# Side-chain changes in a minibinder against a DUF5655 protein

The binder covered a mostly helical surface on the DUF5655 domain-containing protein of a Thermoprotei archaeon, where acidic side chains lay beside aromatic and small nonpolar ones. The 65-residue minibinder met this surface with two helices and the loop between them. All structures and binding outcomes described here were predicted by computation, and none was measured in an assay.

Target sequence: MFAASYDEIVINSKKRVTIFDFPLKFYKKYLADKLKFVKVLSIKRKYSYYSGPRILVKVNKKDADEIRAYLLVVLSEDYDWNLLEYEENSIE

Starting binder: DEIIRKIRKALQILKESAERNGGKYSFSPLAVIILELFRKRVENSGDKELIELAESLYEKAKEQN

This is the structural model for those sequences.
Amino acid sequence: MFAASYDEIVINSKKRVTIFDFPLKFYKKYLADKLKFVKVLSIKRKYSYYSGPRILVKVNKKDADEIRAYLLVVLSEDYDWNLLEYEENSIE
Amino acid sequence: DEIIRKIRKALQILKESAERNGGKYSFSPLAVIILELFRKRVENSGDKELIELAESLYEKAKEQN
């Protein structure tokens, strides 16, 4: 029941990787030309009934911080989007 | 105001990343691009420590790329 809305960017932090789940429109506007400069483990397209087309970008956890830092600044200037972060081990 | 807070947090994230693993982390070319943006945004902030942090990280990222 954690499907992202059409305006949500979701960060799923796992033990060794971080998965960024972007709306396709956001990815095309802000990320498509920039991710060629980052070590990306995988890029997958997914379609959600709730939010439409999405792009999932997986990187090593260590390499995720540059993307996270960029998103913080982008979202300070574009209020159409919301950021949600989940960490796999956040229970403790 | 809010953008400066977000940039401060973003710069702290990058600083910690650069110090991790005994300094073996190398910034990617993405870091050069975003640190240039951060530097321009903080230059008129009046926060000397923030300006110096942004410049220091920017120079490091450029050195590595």
């Amino acid at each position: 029941m954690f499907a992202a809305s059409y305006d949500e960017i979701v960060i799923n932090s796992k033990k060794r990787v971080t998965i960024f789940d972007f709306p396709l429109k956001f990815y095309k506007k802000y990320l498509a030309d920039k991710l060629k400069f980052v070590k990306v483990l995988s890029i997958k397209r997914k379609y959600s009934y709730y939010s439409g087309p999405r792009i999932l970008v997986k990187v090593n956890k260590k390499d995720a911080d540059e993307i996270r830092a960029y998103l913080l600044v982008v979202l300070s200037e574009d209020y159409d989007w919301n950021l949600l972060e989940y960490e796999e081990n956040s229970i403790e | 105001d809010e953008i400066i807070r977000k940039i401060r947090k973003a710069l702290q994230i990058l600083k910690e990343s650069a110090e991790r693993n005994g300094g073996k982390y190398s910034f990617s070319p993405l870091a050069v691009i975003i640190l240039e943006l951060f530097r321009k945004r903080v230059e008129n902030s009046g926060d000397k420590e923030l300006i110096e942090l942004a410049e220091s990280l920017y120079e490091k990222a450029k050195e590595q790329n």

A script chose the changes. Each candidate was made from the best design so far, the incumbent, and compared with it.

## The helices around target E66

The first candidate carried A31R, in binder helix 2, where the alanine had rested against target E66. It ranked far lower than the starting design. The calculation could not place the binder reliably. Arginine might seem a natural partner for glutamate, but a site occupied by a methyl group probably lacked room for it.

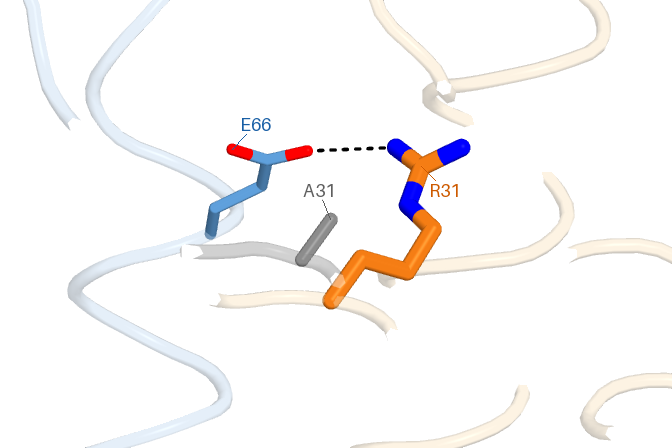
A31R beside target E66, with the old side chain in gray, the new one in orange and the target residue in blue. Only one of the repeated predictions is pictured each time, with dashes for its possible hydrogen bonds; the text counts only contacts that most of the models share.

L14Y/R41M altered both helices: binder L14 had touched target E66 and A69, and binder R41 had formed a salt bridge with target E77. Predicted binding was much weaker, and no dependable arrangement of the complex emerged. Tyrosine may have crowded its site, and methionine could not supply the charge pair, but the two effects were not separated.

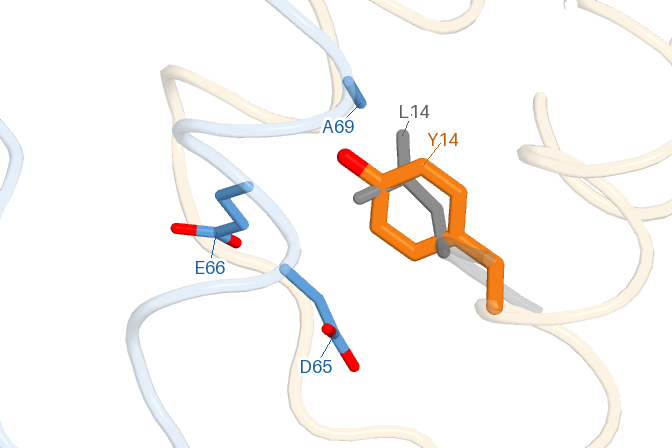
L14Y with target D65, E66 and A69.

I34W enlarged a helix 2 residue that had lain against target E66 and Y70. The candidate scored below the incumbent. Tryptophan kept both partners and reached target I67, while binder S17 gained a hydrogen bond to target D65. These added contacts did not explain the decline, although the broad indole ring may have fitted awkwardly.

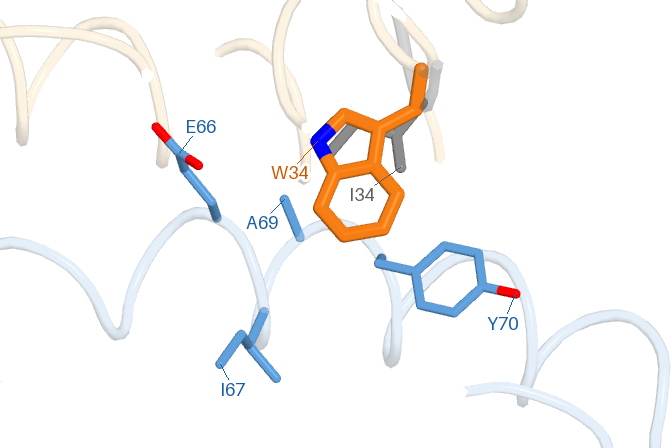
I34W with target E66, I67, A69 and Y70.

P29L/A31I changed the beginning of helix 2, where the proline had met target F37 and the alanine target E66. The calculation strongly disfavored the pair and gave no trustworthy binding geometry. Crowding at position 31 would agree with A31R, though losing a proline, which suits the first turn of a helix, could also have mattered.

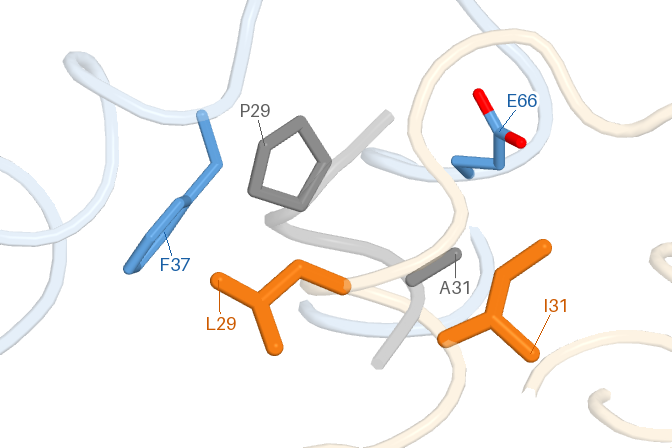
P29L/A31I with target F37 and E66.

## The acidic edges at target D65 and E77

I3H/R20H replaced a helix 1 isoleucine that had touched target E77 and a loop arginine that had paired with target D65. The ranking was essentially unchanged, so the starting design stayed. Binder H3 lay against target S76, H20 had no steady partner, and Y25 lost its contact with target K62. Meanwhile, binder K6 gained a hydrogen bond to the backbone of target L75, and binder A10 and R41 gained packing against target L72 and E77, respectively. The D65 salt bridge seemed dispensable here, unless these gains masked its loss.

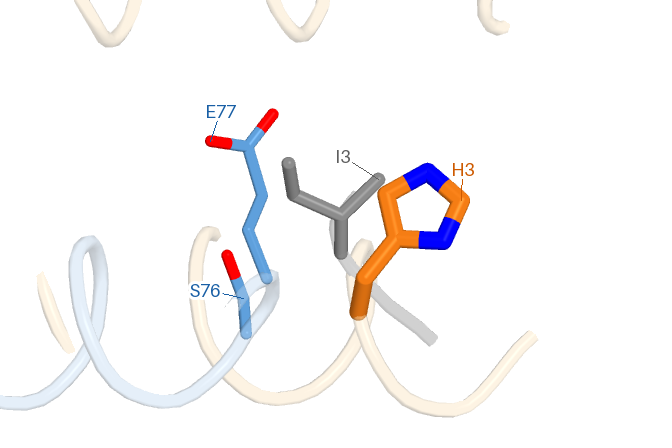
I3H with target S76 and E77.

## The nonpolar faces and the adjoining loop

L14F/L30V exchanged two binder leucines, L14 against target E66 and A69, and L30 against target K34 and V38. The candidate scored far below the incumbent, with a placement too uncertain to read contacts from. An aromatic ring may have been too bulky at position 14, or valine too short at position 30; neither was tested alone.

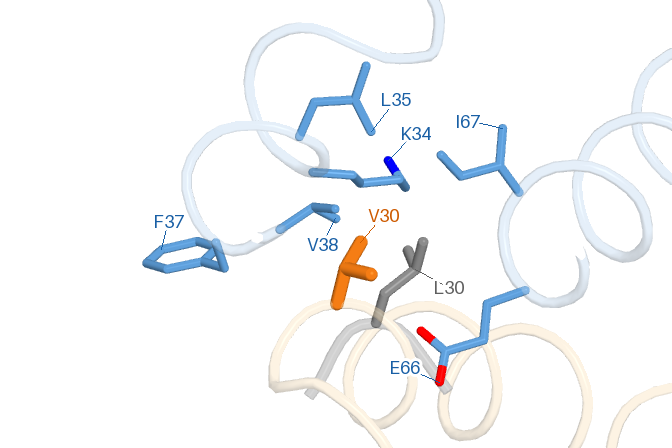
L30V with target K34, L35, F37, V38, E66 and I67.

In F27H/I34Y, the old loop phenylalanine had only grazed target E66, while the isoleucine had contacted target E66 and Y70. Predicted binding weakened sharply, and the binder found no well-defined position. A poor aromatic fit at position 34 would echo I34W, but the more polar histidine might equally have disturbed the loop.

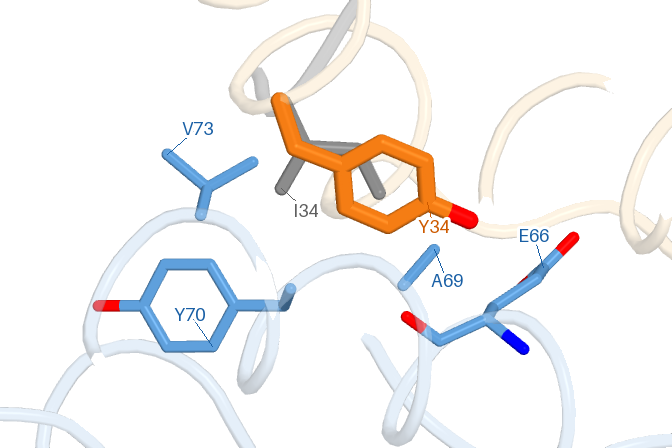
I34Y with target E66, A69, Y70 and V73.

R20P/L30I replaced the arginine paired with target D65 and the leucine lying on target K34 and V38. This pair ranked much lower and yielded no reliable complex. Because I3H/R20H had tolerated losing the salt bridge, the likelier causes were proline's restriction of the loop backbone or isoleucine's branching close to the helix backbone.

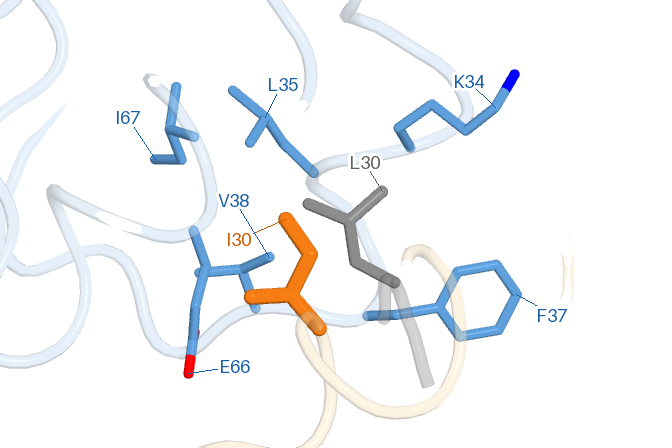
L30I with target K34, L35, F37, V38, E66 and I67.

A10L/I13W added bulk to helix 1, where binder A10 had faced target A69 and binder I13 had touched target D65. It was heavily disfavored by the calculation, which left the binder's position unresolved. Facing alanines let helices approach closely, so either larger side chain could have held them apart.

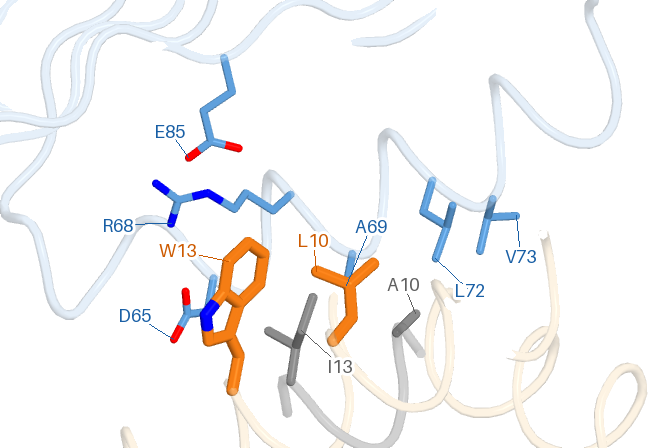
A10L/I13W with target D65, R68, A69, L72, V73 and E85.

L30K put a charge in place of the leucine that had packed against target K34 and V38. Predicted binding was far weaker. No convincing bound arrangement remained. Lysine probably gave up nonpolar packing while bringing a positive charge near target K34, and this single change showed that position 30 was sensitive in itself.

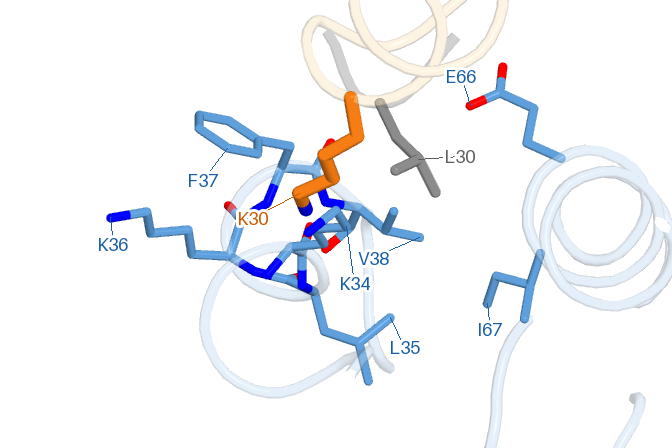
L30K, overlaid on the earlier design's pose, with target K34, L35, K36, F37, V38, E66 and I67.

I34L shifted the branch point of the side chain touching target E66 and Y70. It scored about level with the incumbent and was not kept. Leucine retained Y70 but lost E66, and binder S17 gained a hydrogen bond to target D65. The site apparently accepted an aliphatic residue of the same size more readily than a large ring.

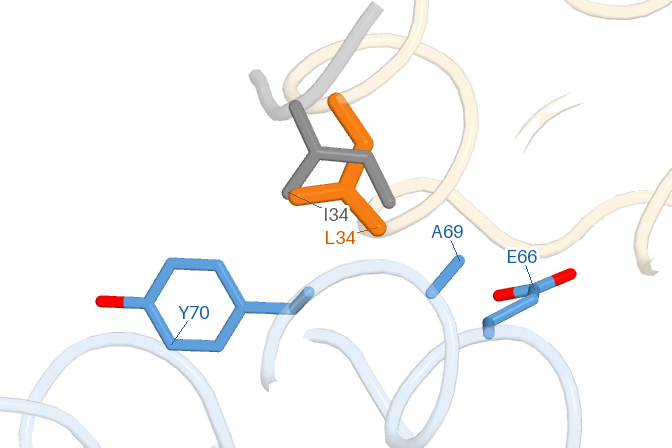
I34L with target E66, A69 and Y70.

I33V trimmed one carbon from a helix 2 residue that had rested on target F37. The modelled interface improved, and this candidate became the incumbent. Valine kept F37 and also touched target K34. The shorter side chain may have let this part of the helix settle closer to the target.

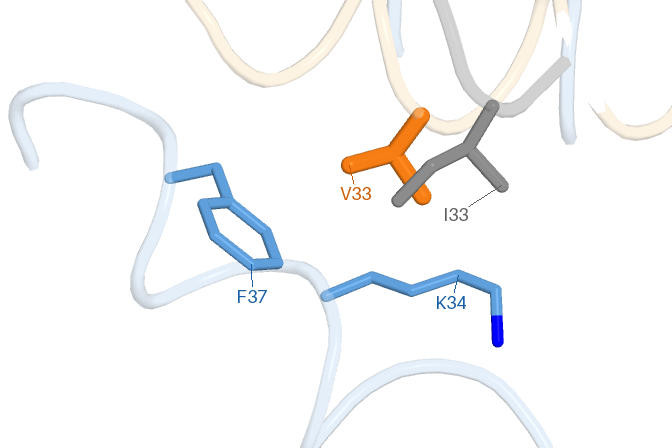
I33V with target K34 and F37.

## The loop at target E66 and the start of helix 1

I7T/S28T was made on the I33V design. Binder I7 had contacted target V73, and binder S28 had hydrogen-bonded to target E66 through both backbone and side chain. The pair ranked higher, and both changes were carried forward. T7 still touched V73, while T28 kept the hydrogen bonds and added packing against E66. Elsewhere, binder I3 reached target S76, and binder L37 and F38 reached target Y70. Threonine offers serine's hydroxyl plus a methyl group, a plausible advantage at position 28, but the gain could not be assigned to either change alone.

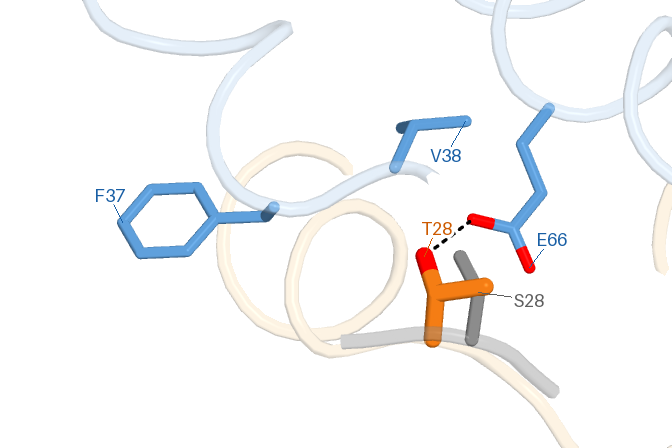
S28T with target F37, V38 and E66.

F27L changed the loop phenylalanine that had made only glancing contact with target E66. The modelled interface deteriorated greatly. Leucine brushed E66 just as lightly, but binder A31 lost its backbone hydrogen bond to that residue, and binder T7 and L37 lost target V73 and Y70, respectively. Binder R41 did gain a hydrogen bond to the backbone of target V73. The phenylalanine probably supported the binder's own shape, which would also fit the result for F27H/I34Y.

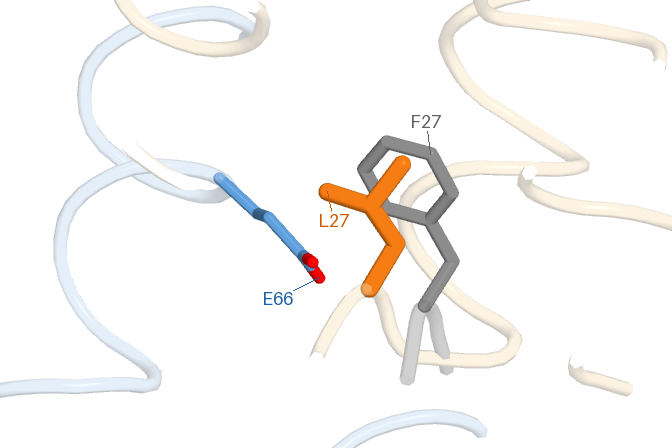
F27L with target E66.

S26A removed a hydroxyl from a loop residue that had no lasting contact with the target. Predicted binding stayed about the same, and the incumbent was retained. Alanine found no partner either, suggesting that the hydroxyl mattered little to the interface or the loop.

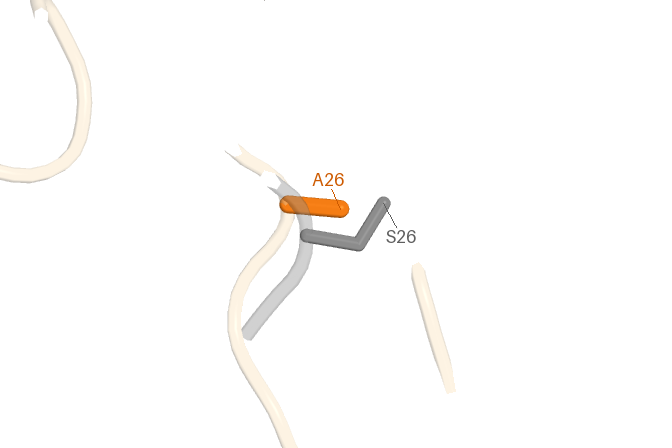
S26A, with no target residue near enough to be drawn.

I3L altered the helix 1 residue lying against target S76 and E77. It ranked far below the incumbent. Leucine kept only E77, while binder T7 lost target V73 and binder F38 lost target Y70. The different branching may have shifted how the helices sat. However, histidine had been tolerated here alongside R20H in the starting design, so the sensitivity may have depended on the surrounding sequence.

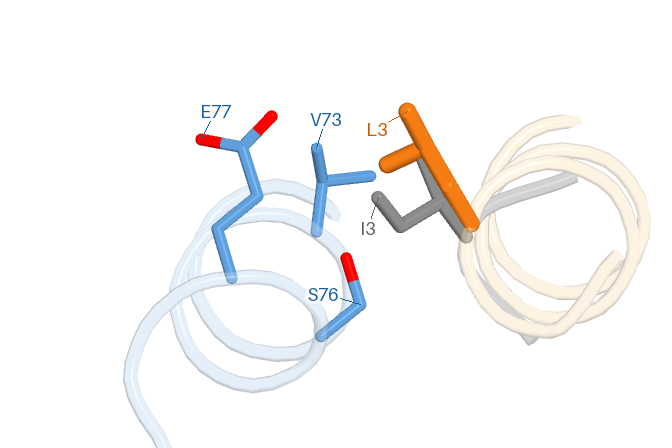
I3L with target V73, S76 and E77.

## The interface as a whole

The best design carried I7T/S28T/I33V. It ranked far higher than the starting binder, and its interface was predicted with confidence.

Final binder: DEIIRKTRKALQILKESAERNGGKYSFTPLAVVILELFRKRVENSGDKELIELAESLYEKAKEQN

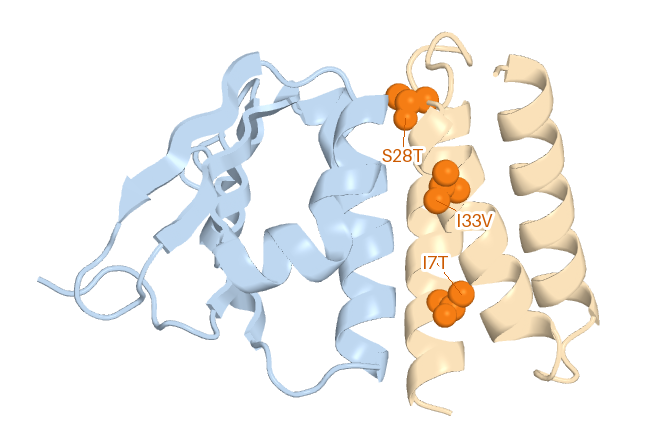
The whole final complex, with the target in pale blue, the binder in pale orange and the side chains that differ from the start as orange spheres.

The predictions favored a binder that surrounded target E66 with hydrogen bonds and close packing. Binder Y25, T28 and the backbone of A31 supplied the hydrogen bonds, with L14, L30 and I34 packed alongside. The preferred design had a small hydroxyl-bearing residue at position 28, alanine at 31 and phenylalanine at 27, the last probably serving as internal support.

Around that center, the calculation favored nonpolar side chains of closely matched size: leucine at binder position 30 against target K34 and V38, valine at 33 against target F37, and isoleucine or leucine at 34 against target Y70. Binder A10 lay on target A69 and L72, and binder F38 covered target A69, Y70 and V73. At the edges, isoleucine was preferred to leucine at position 3, T7 met target V73, and binder R20 and R41 paired with target D65 and E77, although neither salt bridge was shown to be essential.

The predictions argued against arginine at binder position 31, lysine at 30, tryptophan at 34 and leucine at 27. Larger residues at 10, 13 and 14, and valine or isoleucine at 30, were also disfavored, though only as parts of paired changes. The modelled gains came from modest changes that preserved the existing contacts at those positions.